The target was a DUF5655 domain-containing protein from Bacillales, and the sequence used may represent a single domain of it. Its site combined a helical face rich in acidic side chains with neighbouring strands and loops that offered both hydrophobic and charged groups. The binder was an antibody Fv, numbered here sequentially along each chain rather than by an antibody convention.

Target sequence: MKYSQREFSLELKELIKDTEQSFCAYNKVLLNEYGSIFTNINKKLVLELKKLGKDPFEPNFYSFVSVEIELDKITKVKIEVPIWKTKAYFKGIPLPQNIPGGQVFGKLITLEVAKDVMKEFIEDNSK

Starting heavy and light chains: VH: QVQLTESGPGLVAPSQSLSITCTVSGFSLTNYRVHWVRQPPGKGLEWLVVIETDGDKYYNSALKSRLSISKDNSKSQVFLKMNSLQTDDTAMYYCARNLYMDYWGQGTTLTVSS VL: DIELTQSPATLSVTPGDSVSLSCRASQSVRFRLHWYQQKSHESPRLLIKYIEIDESGIPSRFSGSGSGTDFTLSINSVETEDFGMYFCQQHHSPENTFGGGTKLEIK

Here is the predicted structure of the unmutated complex.
């Protein structure tokens, strides 16, 4: 779901926060369901919510779930599932940072899609 | 650094067999599945076969009677064999790894011609 | 097997245009749909995995969307390096399949 800067409200900030918390809870569900399956094949499932940036309404903010499977001490497979990501634009052209007259846009992940992708990635690597 | 490299005979006569090898580095064949994919000149990609980490195999059903795949984990090599070659088997042959093919070899060309 | 139908077969555009490439599956592939770019004389390159997740190092102008049987690759403001072939691929069935491809070319 895409949001323009005029839609950056307290309600959207709470939706982003609620979505991130829902993924934290789901990480625990997936670890409980799949963790021992990986341990039984000498691998480790690691799920972590990560954030780059402090303010979700500033450009280049990025919150995501890292889904990692440690195959041995040095080898991992992983996927990053984005939750909320922002970018700066000027007249529709993406910029590395915001400038006067520019706008910030955000993209919020579809919660059910993201949860299903996490689960399918885990299942696809559980053999 | 992850790398896949295909090697094969280049030119083969009709009715003979193809043998090509994918040599991998930067990862273990015990941790990643490997696919073979071919591309006839000027055409799209055709998936051929996958070998799973545990040695299970799944084939393109239209080609299954002519294909075999094997690997040697200790040598980091995957082997493709295709029997009864015809001129329409002329293509670039790639190996690629993972569920979504995140790394590809550069390919090796096979020409089937008299 | 699961057939993937890509459309259009060819898309002629001017740099700066925004475009959408379609991939339709003969049956649901759930979320196991991936997109590749292939430039002339190169191996394919993974762009998007699991419908909408960008591969590391892929320009932000590429995005994926869709569900089940209908999928779209979007390119916002096409650049000259984007011309080439685009393929979708599914791994929902053990027998993987690719779409027939869409050629993105300069108008």
């Amino acid at each position: 779901m895409k949001y323009s800067q005029r839609e950056f409200s307290l309600e959207l900030k709470e939706l982003i926060k609620d979505t991130e918390q829902s993924f934290c809870a789901y990480n625990k569900v997936l670890l409980n369901e799949y963790g021992s399956i990986f341990t039984n094949i000498n691998k480790k499932l690691v799920l972590e919510l990560k954030k780059l940036g402090k303010d979700p309404f500033e450009p280049n903010f990025y919150s995501f779930v890292s889904v990692e499977i440690e195959l041995d001490k040095i080898t991992k497979v992983k996927i990053e599932v984005p939750i909320w990501k922002t970018k700066a634009y000027f007249k529709g052209i993406p910029l590395p940072q915001n400038i006067p007259g520019g706008q910030v846009f955000g993209k919020l992940i579809t919660l059910e899609v993201a949860k299903d992708v996490m689960k399918e990635f885990i299942e696809d690597n559980s053999k | 650094q992850v790398q896949l490299t295909e090697s094969g005979p280049g030119l083969v006569a009709p009715s003979q067999s193809l043998s090509i090898t994918c040599t991998v580095s930067g990862f273990s064949l015990t941790n990643y599945r490997v696919h073979w994919v071919r591309q006839p000149p000027g055409k799209g990609l055709e998936w051929l076969v996958v070998i799973e980490t545990d040695g299970d195999k799944y084939y393109n059903s239209a080609l299954k009677s002519r294909l075999s795949i094997s690997k040697d984990n200790s040598k980091s090599q995957v082997f493709l064999k295709m029997n009864s070659l015809q001129t329409d088997d002329t293509a670039m042959y790639y190996c690629a790894r993972n569920l979504y093919m995140d790394y590809w070899g550069q390919g090796t060309t096979l020409t089937v011609s008299s | 097997d699961i057939e993937l139908t890509q459309s259009p077969a060819t898309l002629s555009v001017t740099p700066g245009d925004s475009v959408s490439l379609s991939c339709r599956a003969s049956q649901s592939v759930r979320f196991r749909l991936h997109w590749y770019q292939q430039k002339s004389h190169e191996s394919p390159r993974l762009l998007i995995k699991y419908i909408e997740i960008d591969e590391s190092g892929i320009p932000s102008r590429f995005s994926g969307s869709g569900s089940g049987t209908d999928f779209t690759l979007s390119i916002n403001s096409v650049e000259t390096e984007d011309f080439g072939m685009y393929f979708c691929q599914q791994h929902h069935s053990p027998e993987n399949t690719f779409g027939g491809g869409t050629k993105l070319e300069i108008k």

All structures and outcomes described here were computed, with a modelled interface standing in for an assay.

In the starting complex, the light chain met the target's helix around Val117, Glu120, Phe121 and Asp124 and reached across to Ile79 on a strand. The heavy chain lay against Leu71 and Val77 and also touched Phe121 and Asp124. Each step made one substitution in the reference, the best design found up to that point.

Relative to the starting reference, light R32S was predicted to bind worse. Arg32, in CDR-L1, had packed against the target's Glu120 and formed salt bridges with both Glu120 and Asp124. The serine variant could not be placed on the target with confidence, so its contacts were unknown. A short, neutral side chain presumably lacked the reach and charge to span the two carboxylates. Arginine was retained.

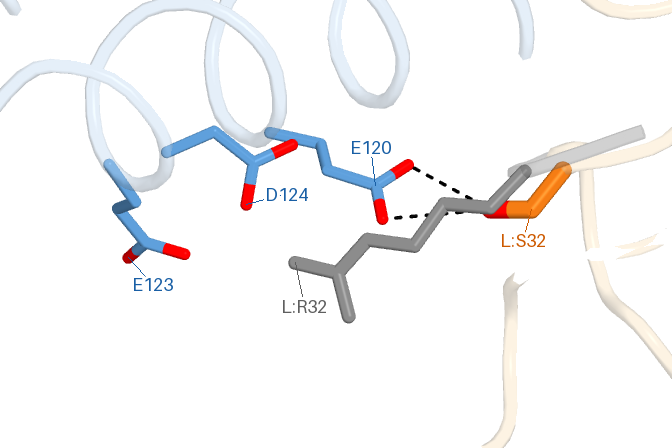
Light R32S is shown near Glu120, Glu123 and Asp124, with the old side chain in gray, the new one in orange and the target's residues in blue. Each close-up shows one of several predicted models, with close polar atoms joined by dashes; the text counts only contacts that most of the models share.

With light F31H in the binder, affinity was predicted to rise sharply. Phe31 of CDR-L1 had rested on the target's Val113, Asp116, Val117 and Glu120, a patch that was partly hydrophobic and partly acidic. Histidine kept the packing on the latter three and added hydrogen bonds to Glu120, including one involving the backbone. The likely advantage was a ring that could still lie against the helix while also offering a polar partner to a carboxylate. This design became the reference.

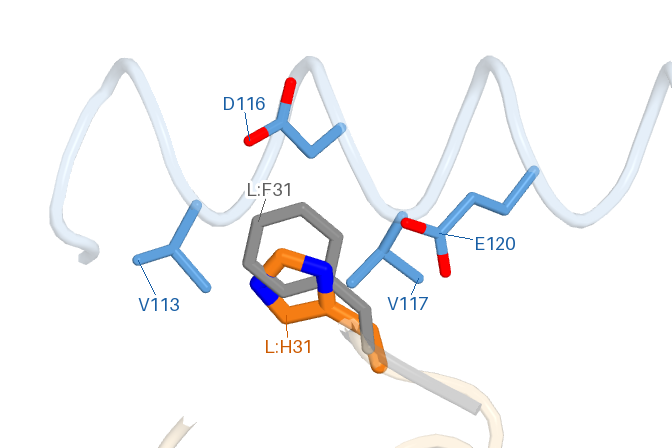
Light F31H is shown with the target's Val113, Asp116, Val117 and Glu120.

When light R30H was introduced next door, predicted affinity held steady. Arg30 only grazed the target's Glu120 in this reference, and histidine did no more. With little contact to lose and none gained, the exchange appeared to matter little, and it was not adopted.

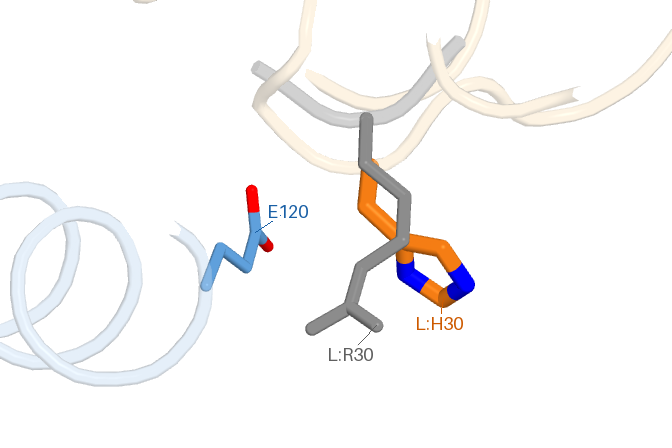
Light R30H is shown beside the target's Glu120.

Compared with the reference, heavy L99H was expected to bind better. Leu99, in CDR-H3, had packed on the target's Asp124 but had no polar side-chain group to offer it. Histidine preserved that packing and formed a hydrogen bond to the backbone of Asp124. In CDR-H1, heavy Asn31 also gained a hydrogen bond to the target's Asp72, and heavy Tyr32 came to rest on Thr75. The benefit may therefore have come from both the local bond and a slightly different seating of the heavy chain. His99 joined light His31 in the new reference.

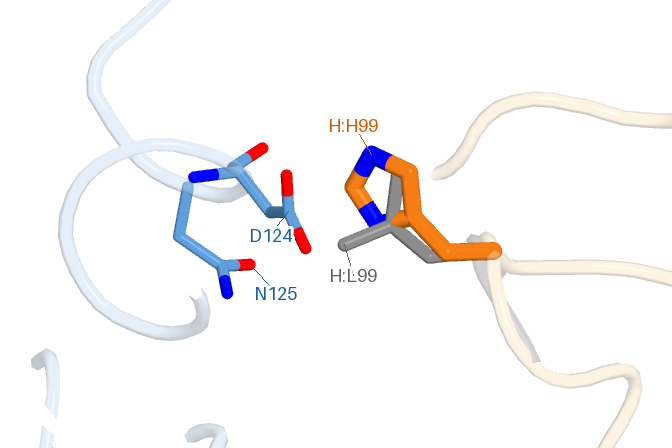
Heavy L99H is shown with the target's Asp124 and Asn125.

For a binder carrying heavy Y100W, the modelled affinity stayed about the same. Tyr100 of CDR-H3 had packed on the target's Phe121. The larger tryptophan kept this contact and extended to Val77, but heavy Tyr32 lost its own contact with that valine. One aromatic residue seemed simply to have taken over from another, and tyrosine stayed in place.

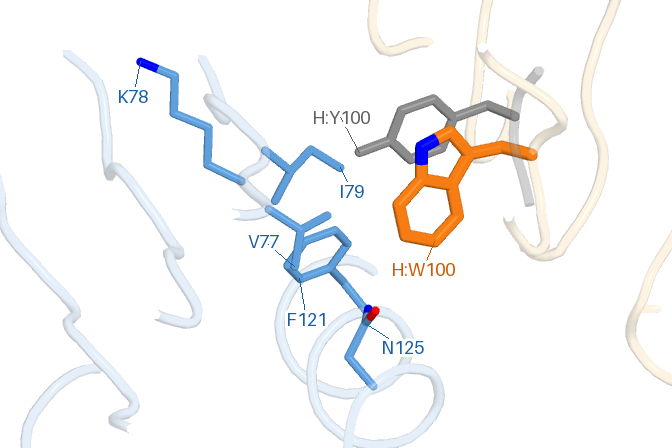
Heavy Y100W is shown among the target's Val77, Lys78, Ile79, Phe121 and Asn125.

When light Y50K was put into the binder, predicted affinity fell steeply. Tyr50, in CDR-L2, had served two purposes, packing on the target's Val117 and Phe121 while hydrogen bonding to Asp124. The lysine variant yielded no reliable arrangement of the complex. Lysine might in principle pair with an aspartate, but a flexible, charged chain was probably a poor replacement for a broad ring on this hydrophobic surface. The substitution was discarded.

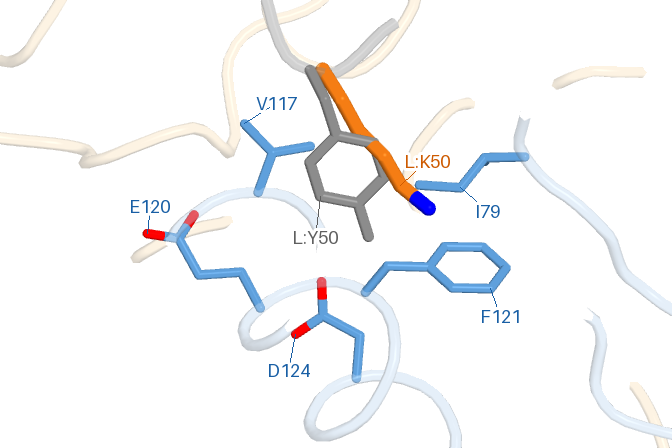
Light Y50K is shown with the variant laid onto the earlier design's pose, near the target's Ile79, Val117, Glu120, Phe121 and Asp124.

Tried again, now against the reference containing heavy His99, light R30H was predicted to bind about equally well. This time Arg30 had formed a salt bridge with the target's Glu120, whereas histidine made only marginal contact. The bridge came and went between models and could be given up without evident cost, which suggested that it contributed little. The reference was unchanged.

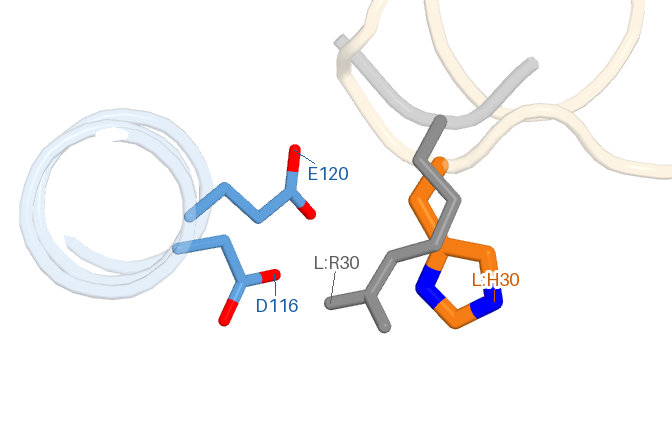
Light R30H is shown near the target's Asp116 and Glu120.

With heavy D54N, affinity was expected to remain level. Asp54 of CDR-H2 had packed against Lys127, the target's C-terminal residue, and formed a salt bridge with it. The neutral asparagine made no lasting contact with the target. An ion pair at a chain end is often mobile and exposed to water, which could explain why this one was dispensable. Aspartate was kept.

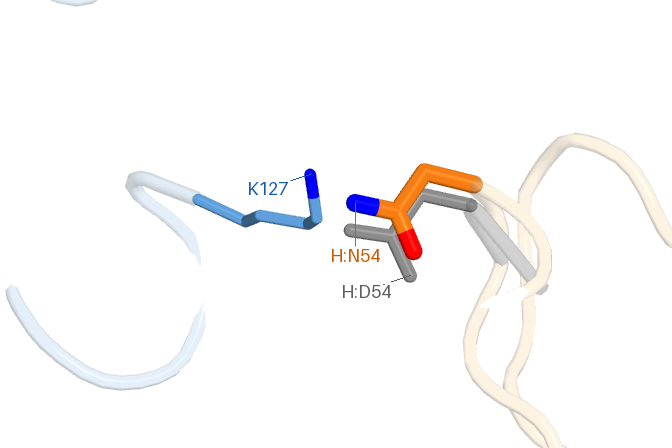
Heavy D54N is shown with the target's Lys127.

Once light H91K was introduced, computed affinity dropped greatly. His91, in CDR-L3, had packed on the target's Asp124 and hydrogen bonded to it. Lysine, despite its complementary charge, found no stable partner on the target. The disturbance also spread: light His31 picked up Val113 but lost a hydrogen bond to Glu120, and heavy Tyr32 lost its packing on Leu71 and Thr75. This suggested that the long, charged side chain was poorly accommodated and had shifted the wider interface. Histidine remained.

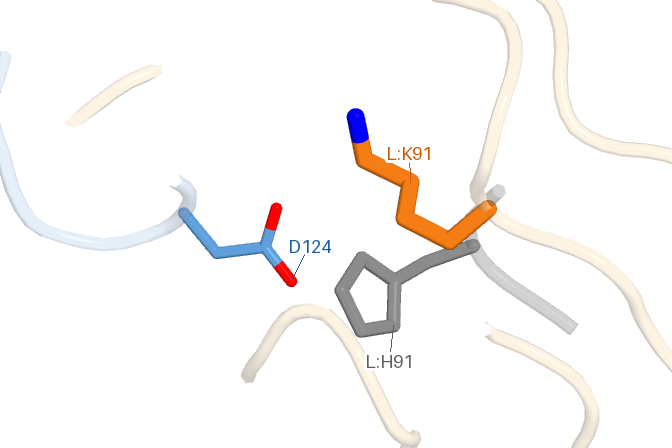
Light H91K is shown beside the target's Asp124.

Relative to the reference, light R32K was predicted to bind more weakly. Arg32 had by now packed on the target's Glu120 and Asp124 and formed salt bridges with Glu123 and Asp124. Lysine retained the packing on Glu120 and the bridge to Asp124 but did not engage Glu123. Taken with the serine result, this implied that positive charge alone was insufficient, and that the broad guanidinium group mattered because it could address neighbouring carboxylates together. Arginine was again retained.

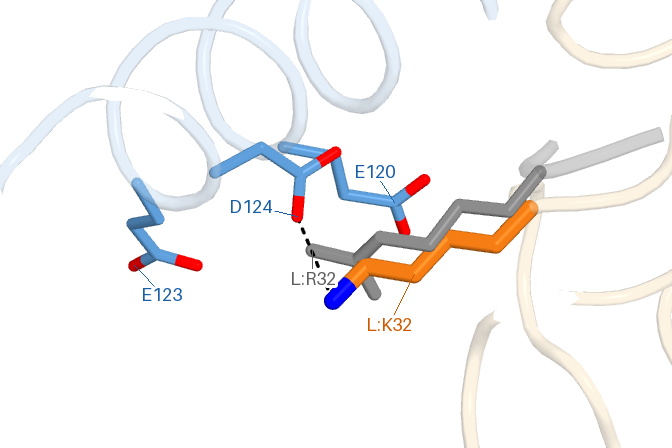
Light R32K is shown with the target's Glu120, Glu123 and Asp124.

In a binder bearing light I53K, affinity was predicted to fall substantially. Ile53 of CDR-L2 had packed on the target's Ile79. Lysine touched more of that strand, running along Ile79, Glu80, Val81 and Pro82, yet formed no salt bridge with the glutamate. The wider contact probably could not repay the cost of placing a charge against a largely nonpolar surface. Isoleucine was kept.

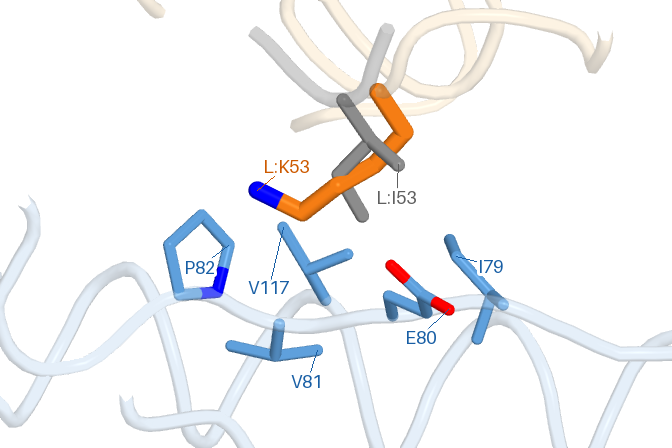
Light I53K is shown with the target's Ile79, Glu80, Val81, Pro82 and Val117.

When heavy R33K was made, the modelled affinity hardly moved. Arg33, in CDR-H1, had only brushed the target's Asp124 in the reference, and lysine had no consistent contact at all. Unlike light Arg32, this arginine appeared to be peripheral to recognition of the acidic helix. The substitution was not carried forward.

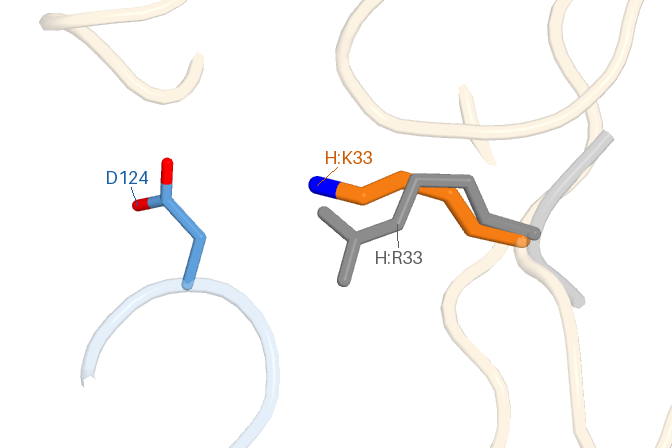
Heavy R33K is shown near the target's Asp124.

Against the reference, light H91S was expected to bind much the same. Serine gave up both the packing and the hydrogen bond that His91 had made with the target's Asp124. Lysine had lost those same contacts, so its large penalty more likely arose from what it introduced, length and charge, than from what it removed. A small, neutral residue was tolerated but offered no gain, and histidine stayed.

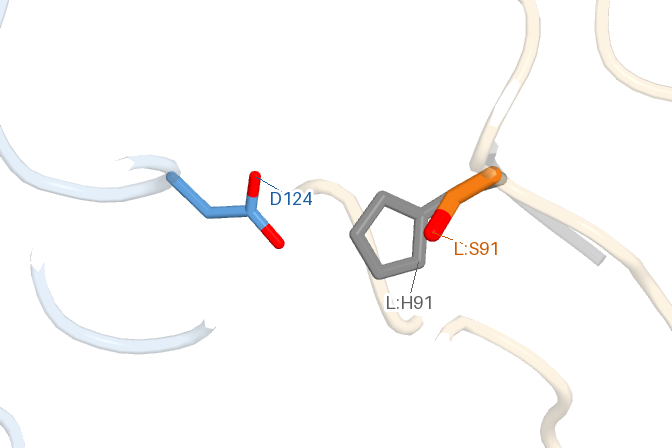
Light H91S is shown beside the target's Asp124.

With light I51A in place, affinity was predicted to rise. Neither isoleucine nor alanine at this CDR-L2 position made sustained contact with the target, so direct contacts did not explain the result. Elsewhere, light Arg32 gained a backbone hydrogen bond with the target's Glu120, and light Ile53 gained packing on Val117. Removing bulk may have let the neighbouring loops settle more closely onto the helix. This design became the reference.

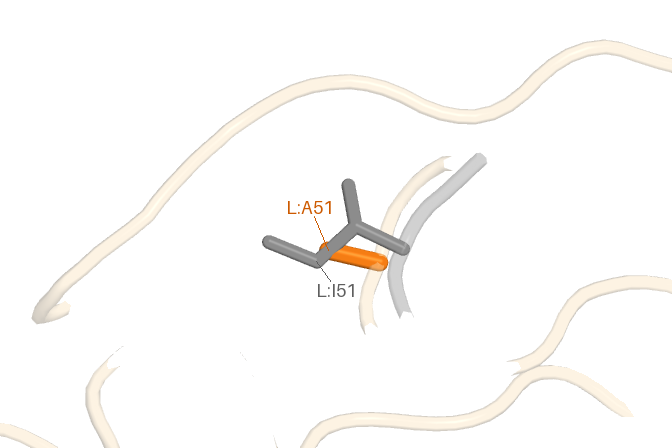
Light I51A is shown with no target residue close enough to be drawn.

When light I53R was put into that design, predicted affinity fell markedly. Ile53 had packed on the target's Ile79 and Val117. Arginine kept Val117 and hydrogen bonded to the backbone of Glu80, but lost Ile79. Light Arg30 gained a salt bridge with Asp116, while light Arg32 lost its backbone hydrogen bond with Glu120. As with lysine, new contacts did not appear to compensate for replacing a compact hydrophobic side chain with a long, charged one. The substitution was rejected.

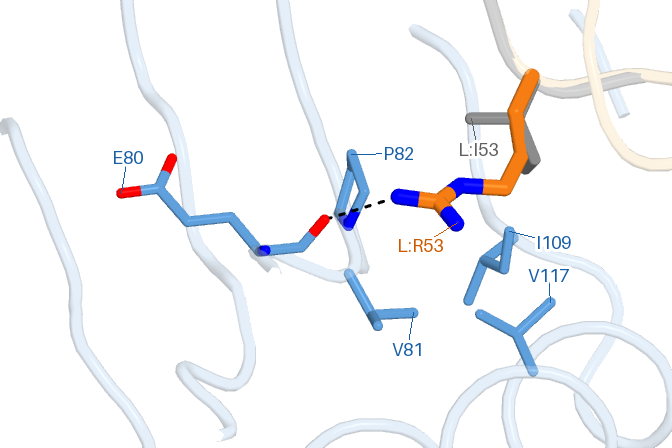
Light I53R is shown with the old binder laid onto the new pose, near the target's Glu80, Val81, Pro82, Ile109 and Val117.

The best design overall carried heavy L99H together with light F31H+I51A. It was predicted to bind far better than the starting antibody, and its interface was modelled with confidence.

Final heavy and light chains: VH: QVQLTESGPGLVAPSQSLSITCTVSGFSLTNYRVHWVRQPPGKGLEWLVVIETDGDKYYNSALKSRLSISKDNSKSQVFLKMNSLQTDDTAMYYCARNHYMDYWGQGTTLTVSS VL: DIELTQSPATLSVTPGDSVSLSCRASQSVRHRLHWYQQKSHESPRLLIKYAEIDESGIPSRFSGSGSGTDFTLSINSVETEDFGMYFCQQHHSPENTFGGGTKLEIK

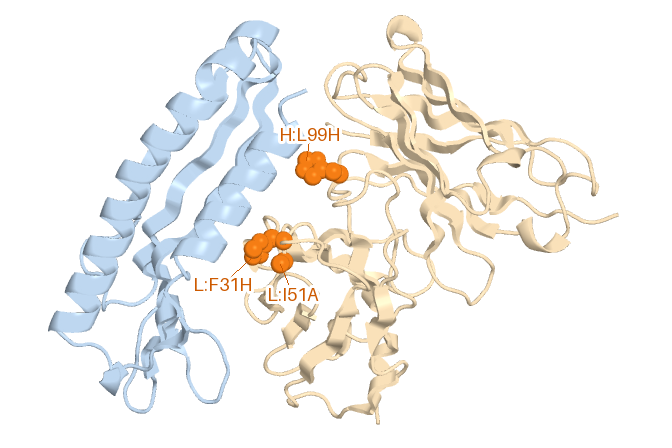
The whole final complex is shown with the target in pale blue, the binder in pale orange and the side chains that differ from the start as orange spheres.

The predictions favored a binder that matched both sides of this site's chemistry. On the acidic helix, they favored arginine at light 32 to engage Glu120, Glu123 and Asp124, and histidines at light 31 and heavy 99 to combine packing with hydrogen bonding. On the hydrophobic patch of Ile79, Val117 and Phe121, they favored tyrosine at light 50 and isoleucine at light 53, with a small alanine nearby at light 51. Light 30 and heavy 33, 54 and 100 tolerated the replacements tried, and light 91 accepted either histidine or serine. What the predictions disfavored was giving up the arginine at light 32, or adding positive charge merely because the helix was acidic: lysine at light 50, 53 or 91, and arginine at light 53, each carried a large computed penalty.